Reading the interface between a minibinder and an HD phosphohydrolase

The binder covers a surface with two main features: an exposed stretch rich in aromatic side chains, and a neighboring recess lined largely by hydrophobic residues from helices. A loop carrying leucine, lysine and glutamine borders the site. This surface belongs to a metal-dependent HD superfamily phosphohydrolase from Flavobacteriales, and the binder is a helical miniprotein of 81 residues.

Target sequence: MLKQIFTTLLSNYTQDSDYIESLWSDISKQHHKKTRYYHNLSHLDYLYHNLVEVKNKIKDWDMVLFALFYHDYTYNVLKQDNEEQSAKKAIAVLNSLSIDKNRIILCSDMILATKGHNNSESSDINYFTDADLSILGSSWKNYETYYKNVRKEYKYYPNFMYNKGRIKVLNHFIHMPAIFKSEYFYKKFEEKAKENLQQEIDLLSN

Starting binder: MKSSDLLSKEEKRKLGRQVVEYLGVEPDMPLDEDVPADSPEGKLQRLYRDFARAEGDEDKEEEIFEKILDLYDEHPPENII

At the start, the binder's body lies against the exposed stretch, target Tyr154 to Met161, while its tail places Ile80 and Ile81 in the recess. Each trial mutates the running best, initially the starting binder. All structures and outcomes here are computed, so each verdict reflects a predicted interface and not an experiment.

Problem 1. Pro77Trp + Asn79Tyr puts two aromatic residues in the binder's tail. Pro77 rests against target Tyr154 and Tyr157, while Asn79 hydrogen-bonds to target Glu83 and touches Lys115. How does the variant compare with the start?

Solution. It ranks lower, and the starting binder stays. The prediction cannot place this variant reliably, so there are no new contacts to interpret. Losing proline's rigidity may loosen the tail, but this trial cannot separate the two mutations.

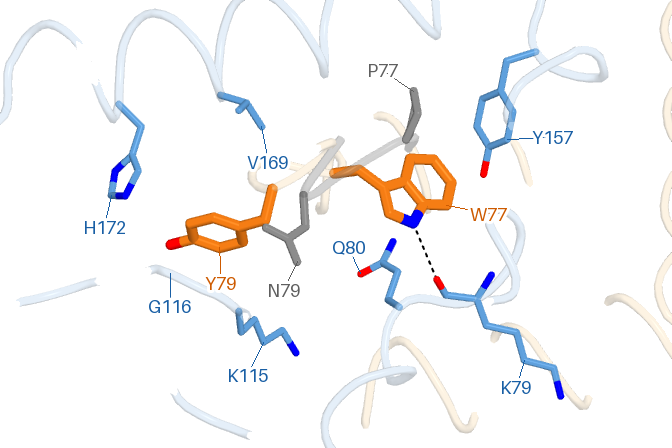
Pro77Trp + Asn79Tyr near target Gln80, Lys115 and Tyr157, with old side chains gray, new ones orange and target residues blue. The close-ups each come from a single predicted structure, whose polar contacts are dashed; the description keeps to bonds found in a majority of the models.

Problem 2. Ser3Ile makes a loop position near the binder's N terminus hydrophobic. The serine touches target Phe160. What follows?

Solution. The ranking is essentially unchanged, and the mutation is not kept. Isoleucine reaches target Met161 as well as Phe160, but extra contact from a possibly mobile chain end seems to count for little.

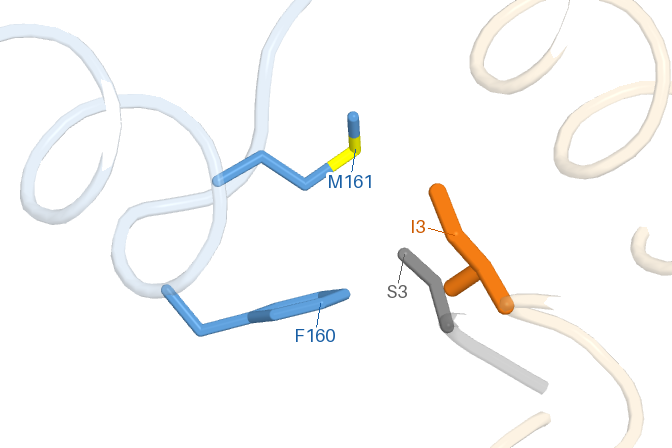
Ser3Ile beside target Phe160 and Met161.

Problem 3. Val19Gln + Pro40Ile alters the binder's first and second helices. Val19 only grazes target Tyr156, and Pro40 has no consistent partner on the target. How does the pair fare?

Solution. It ranks far higher and becomes the running best. Gln19 hydrogen-bonds to the backbone of target Lys155 and Tyr156, and Ile40 lies against target Leu78. Binder Glu41 trades target Lys79 for Tyr156, binder Tyr72 also reaches Tyr156, and binder Glu78 meets target Gln80. An amide that satisfies exposed backbone and a hydrocarbon that covers a leucine are both plausible benefits, though neither is tested alone.

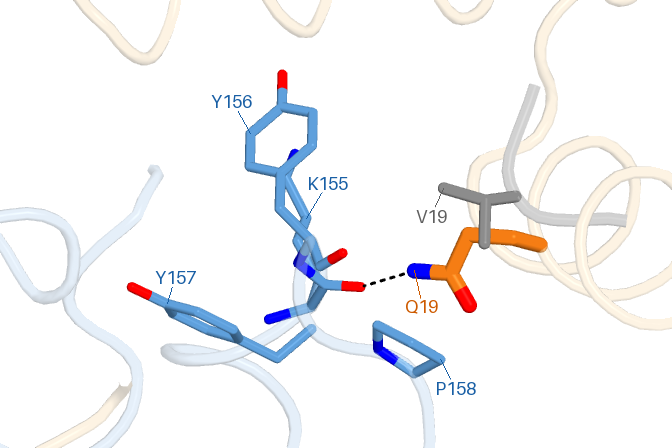
Val19Gln with target Lys155, Tyr156, Tyr157 and Pro158.

Problem 4. Tyr48Arg exchanges a ring in the binder's second helix for a long, positively charged side chain. The tyrosine makes only marginal contact with target Tyr156. Does the exchange matter?

Solution. The variant underperforms badly in silico and is dropped. Arg48 hydrogen-bonds to the backbone of target Leu78, and the binder shifts. Its Leu6, Gln19 and Tyr22 pick up target Phe160, Leu78 and Thr35, respectively, but Gln19 loses its bonds to the target backbone and binder Leu15 leaves Phe160. The tyrosine probably helps seat the binder despite its light contact.

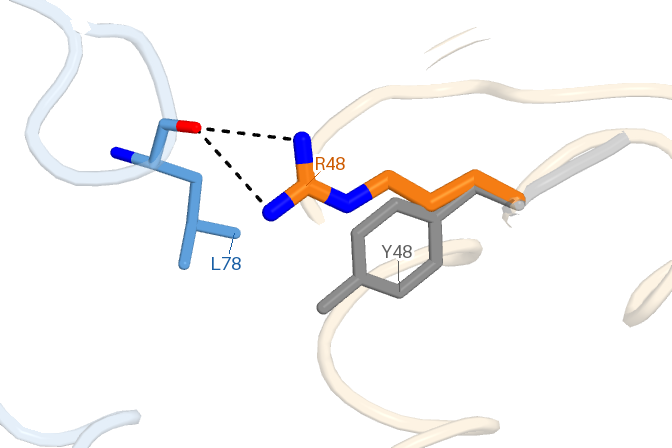
Tyr48Arg near target Leu78, with the old binder overlaid on the new pose.

Problem 5. Leu15Ile moves the branch point of a side chain in the binder's first helix. In the running best, this leucine touches target Phe160. What is the effect?

Solution. The mutation is predicted to stabilize the complex and is carried forward. Ile15 keeps target Phe160 and adds Pro158, suggesting that its shape fits better against these two nonpolar rings.

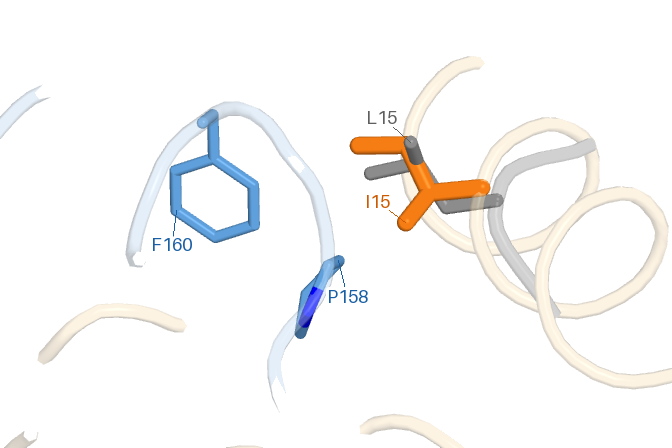
Leu15Ile alongside target Pro158 and Phe160.

Problem 6. Leu44Ile + Ile80Phe changes the binder's second helix and tail. Leu44 contacts target Leu78 and Tyr156. Ile80 sits among target Tyr154, Tyr162, Gly165 and Arg166, its backbone hydrogen-bonded to the arginine. Where does the variant rank?

Solution. It ranks far lower, so neither mutation stays. Ile44 keeps the same partners. Phe80 adds target Val169 and, through its backbone, hydrogen bonds to target Tyr146 and Tyr154, while binder Tyr48 engages target Tyr156. However, binder Ile81 leaves target Leu133, Leu136 and Val169 and touches His117. The larger ring may displace its neighbor from the recess, although a cost from Ile44 cannot be excluded.

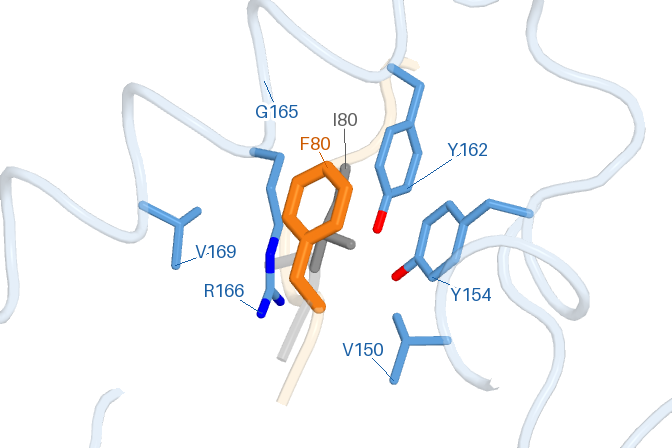
Ile80Phe among target Tyr154, Tyr162, Arg166 and Val169.

Problem 7. Glu41Ile removes a charge from the binder's second helix. The glutamate lies against target Tyr156 and hydrogen-bonds to it. How does a hydrophobic residue do here?

Solution. It underperforms in silico, and Glu41 remains. Isoleucine contacts target Leu78 and Tyr156, but its side chain cannot accept a hydrogen bond. The polar interaction appears to be worth more than the added packing.

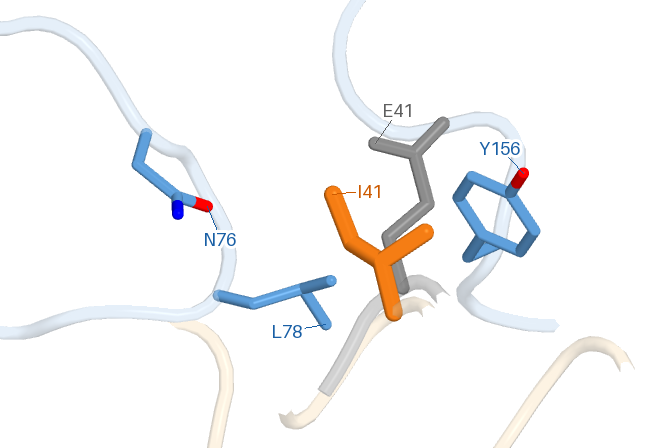
Glu41Ile with target Asn76, Leu78 and Tyr156.

Problem 8. Leu23Lys places an amine on the binder's first helix, where the leucine leans on target Lys155 and Tyr156. What happens to the complex?

Solution. Lysine is predicted to destabilize it greatly and is not retained. Lys23 hydrogen-bonds to the backbone of both target residues, while binder Gln19 loses its bonds to that backbone and binder Gln45 loses its bond to target Tyr156. Likely costs include the lost hydrophobic cover, the disturbed polar network and a positive charge beside a target lysine.

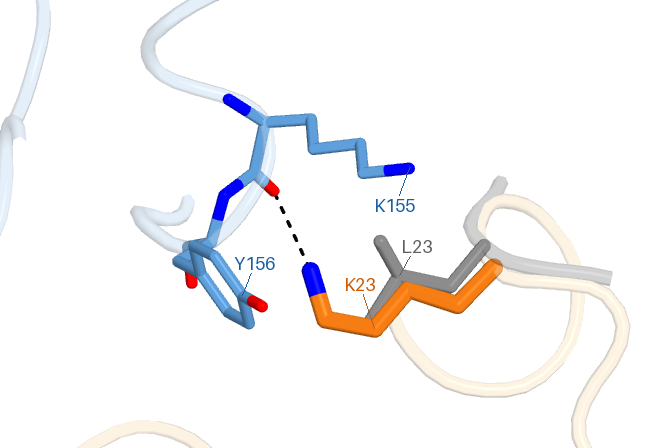
Leu23Lys next to target Lys155 and Tyr156.

Problem 9. Asn79Tyr now appears alone in the binder's tail. The asparagine bonds to target Glu83 and touches Lys115. How does the single mutation rank?

Solution. It is about level with the running best, which stands. Tyr79 gives up target Glu83 but contacts Lys115, Gly116, His117 and Phe173, with hydrogen bonds to Gly116 and His117. These changes may offset each other. The result points toward Pro77Trp as the liability in the first trial, though the background has since changed.

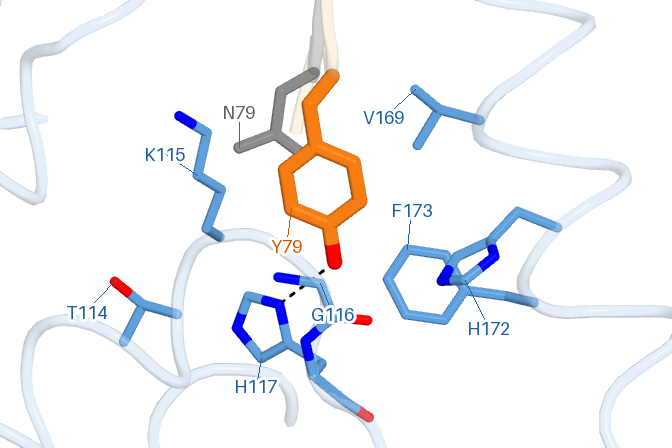
Asn79Tyr near target Lys115, Gly116, His117 and Phe173.

Problem 10. Leu69Phe + Asp73Glu enlarges two residues in the binder's third helix. Leu69 meets target Phe160, and Asp73 just brushes target Met161. What is the result?

Solution. The pair ranks lower and is set aside. Phe69 still meets target Phe160, while Glu73 has no lasting contact with the target. These small differences do not reveal which mutation is responsible.

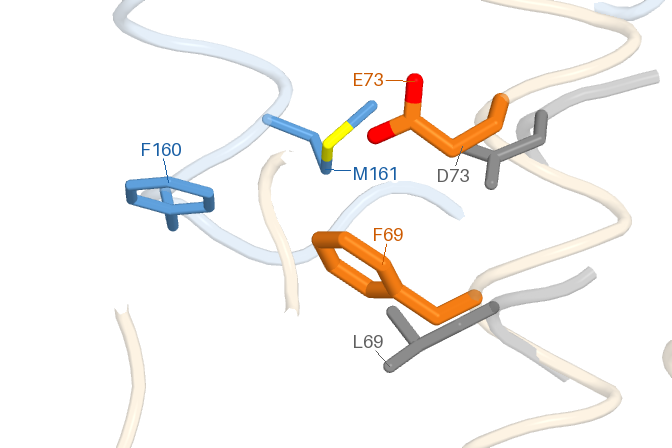
Leu69Phe + Asp73Glu with target Phe160 and Met161.

Problem 11. Asp73Glu alone lengthens the binder's acidic side chain at the edge of target Met161. What does one extra methylene do?

Solution. This variant underperforms in silico, so Asp73 stays. Glu73 again finds no steady partner, and the contacts do not explain the decline. The mutation could account for the previous result without any harm from Phe69.

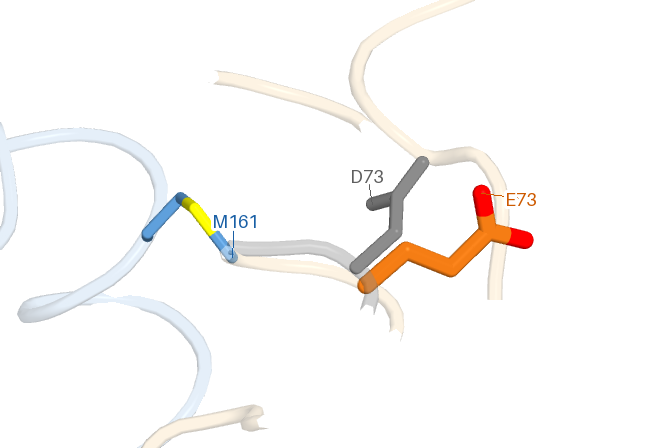
Asp73Glu beside target Met161.

Problem 12. Glu41Ala + Leu69Met shortens one binder side chain and makes another more flexible. Glu41 touches and hydrogen-bonds to target Tyr156, and Leu69 rests on target Phe160. How does this combination compare?

Solution. It is predicted to destabilize the complex, and the running best is unchanged. Met69 preserves the contact with target Phe160, but Ala41 hardly reaches target Leu78 or Tyr156. Loss of the glutamate's hydrogen bond would fit the Glu41Ile result, though methionine may contribute.

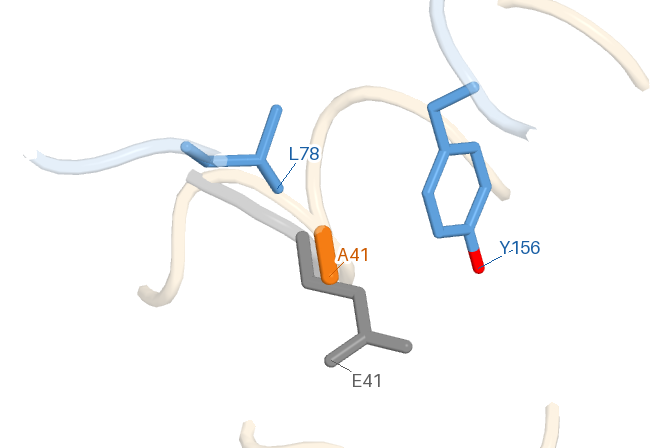
Glu41Ala with target Leu78 and Tyr156.

Problem 13. Tyr72Leu puts a smaller, aliphatic residue in the binder's third helix. The tyrosine hydrogen-bonds to the backbone of target Tyr156 and contacts Tyr156, Tyr157, Pro158 and Met161. Where does leucine place the design?

Solution. The variant outperforms the running best in silico and replaces it. Leu72 retains only target Tyr157 and Met161, but binder Tyr48 now lies against target Tyr156 and bonds to its backbone. Binder Pro77 loses target Met161, and binder Glu78 loses target Gln80. Leucine may leave room for Tyr48 to take over the hydrogen bond in a more comfortable arrangement.

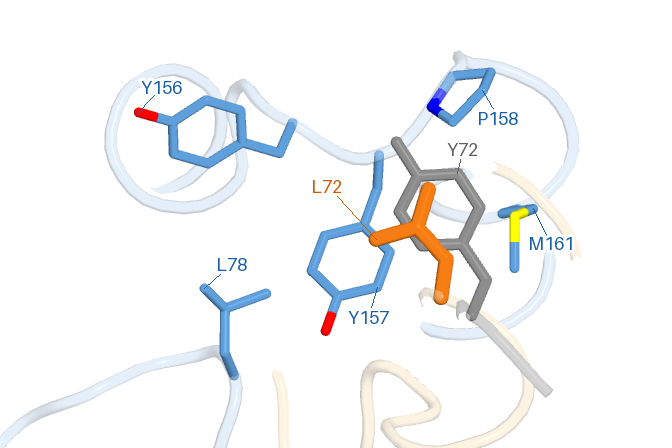
Tyr72Leu near target Tyr156, Tyr157, Pro158 and Met161.

Problem 14. Ile81Phe makes the binder's C-terminal residue aromatic. The isoleucine nestles among target Leu133, Leu136, Val169 and Phe173, and its backbone bonds to target His39. How does the ring fare?

Solution. The ranking scarcely moves, and Ile81 stays. Phe81 keeps target Leu133, Leu136 and Phe173 while exchanging His39 and Val169 for His117, Asp132 and Tyr146. Binder Glu41 also loses touch with target Leu78. This end of the recess apparently accommodates either hydrophobic shape.

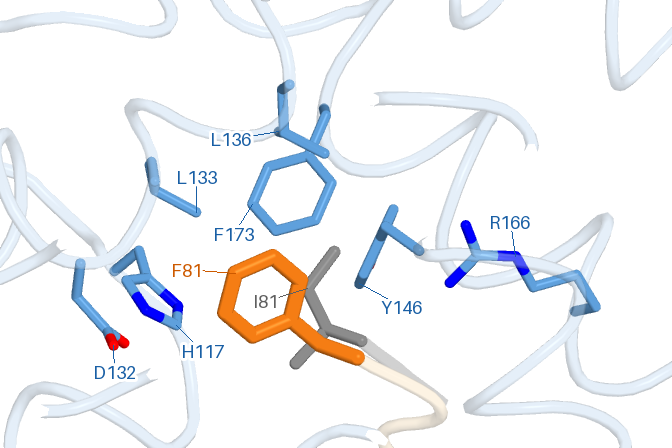
Ile81Phe among target His117, Leu133, Leu136, Tyr146 and Phe173.

Problem 15. Gln19Val + Leu71Phe changes the binder's first and third helices. Gln19 currently bonds to the backbone of target Lys155 and touches Pro158, while Leu71 has no regular target contact. What is the outcome?

Solution. The two designs rank about equally, and the mutations are not adopted. Val19 keeps target Pro158 without the hydrogen bond, and Phe71 finds no steady partner. Unless Phe71 compensates indirectly, glutamine is dispensable in this background. That hints, without proving it, that Pro40Ile supplies much of the gain in the third trial.

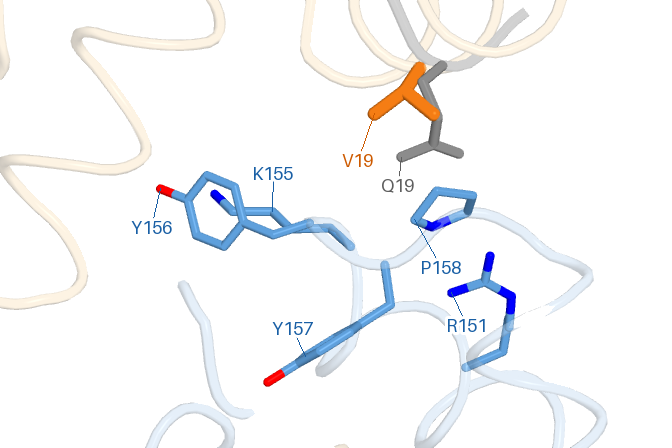
Gln19Val alongside target Lys155, Tyr156 and Pro158.

Problem 16. Ile80Val trims one carbon from the binder's tail. The isoleucine contacts target Tyr154, Tyr162, Gly165 and Arg166, with a hydrogen bond from its backbone to Arg166. Does the ranking respond?

Solution. There is no appreciable change, and Ile80 is retained. Valine preserves all these interactions, and binder Glu78 regains target Gln80. A slightly smaller branched side chain seems sufficient here.

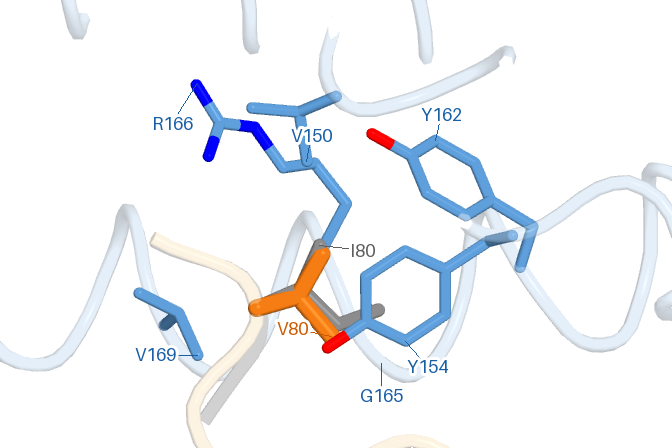
Ile80Val with target Tyr154, Tyr162, Gly165 and Arg166.

The overall best design carries Leu15Ile + Val19Gln + Pro40Ile + Tyr72Leu. It ranks far higher than the start, and its interface is predicted with confidence.

Final binder: MKSSDLLSKEEKRKIGRQQVEYLGVEPDMPLDEDVPADSIEGKLQRLYRDFARAEGDEDKEEEIFEKILDLLDEHPPENII

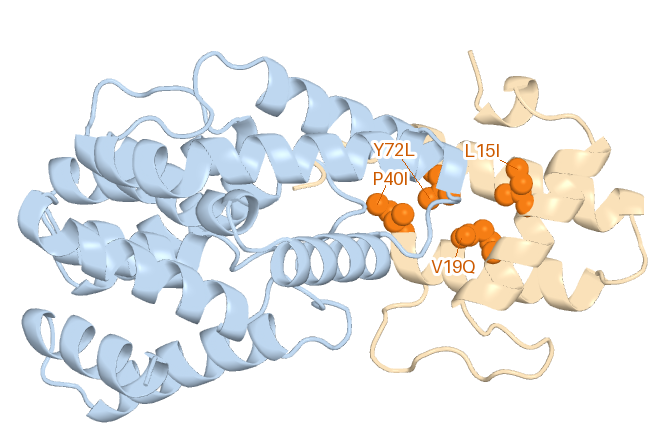
The whole final complex, with the target pale blue, the binder pale orange and side chains that differ from the start as orange spheres.

Against this target, the predictions favor medium-sized aliphatic side chains over the exposed nonpolar residues: binder Ile15 on target Pro158 and Phe160, binder Leu23 on target Lys155 and Tyr156, binder Leu72 on target Tyr157 and Met161, and probably binder Ile40 on target Leu78. Target Tyr156 also calls for hydrogen-bonding partners, supplied by binder Glu41, Gln45 and Tyr48. In the binder's tail, the favored pattern is proline at 77, isoleucine or valine at 80, and isoleucine or phenylalanine at 81. Binder positions 3, 19 and 79 appear more tolerant.

The predictions argue against lysine at binder position 23, arginine at 48, a nonpolar residue at 41 and glutamate at 73. Large rings at 77 and 80 are also suspect, although that evidence comes from paired mutations. Extra contacts alone do not ensure a higher rank: the steepest declines here all come with new hydrogen bonds, made while other binder residues lose their hold on the target.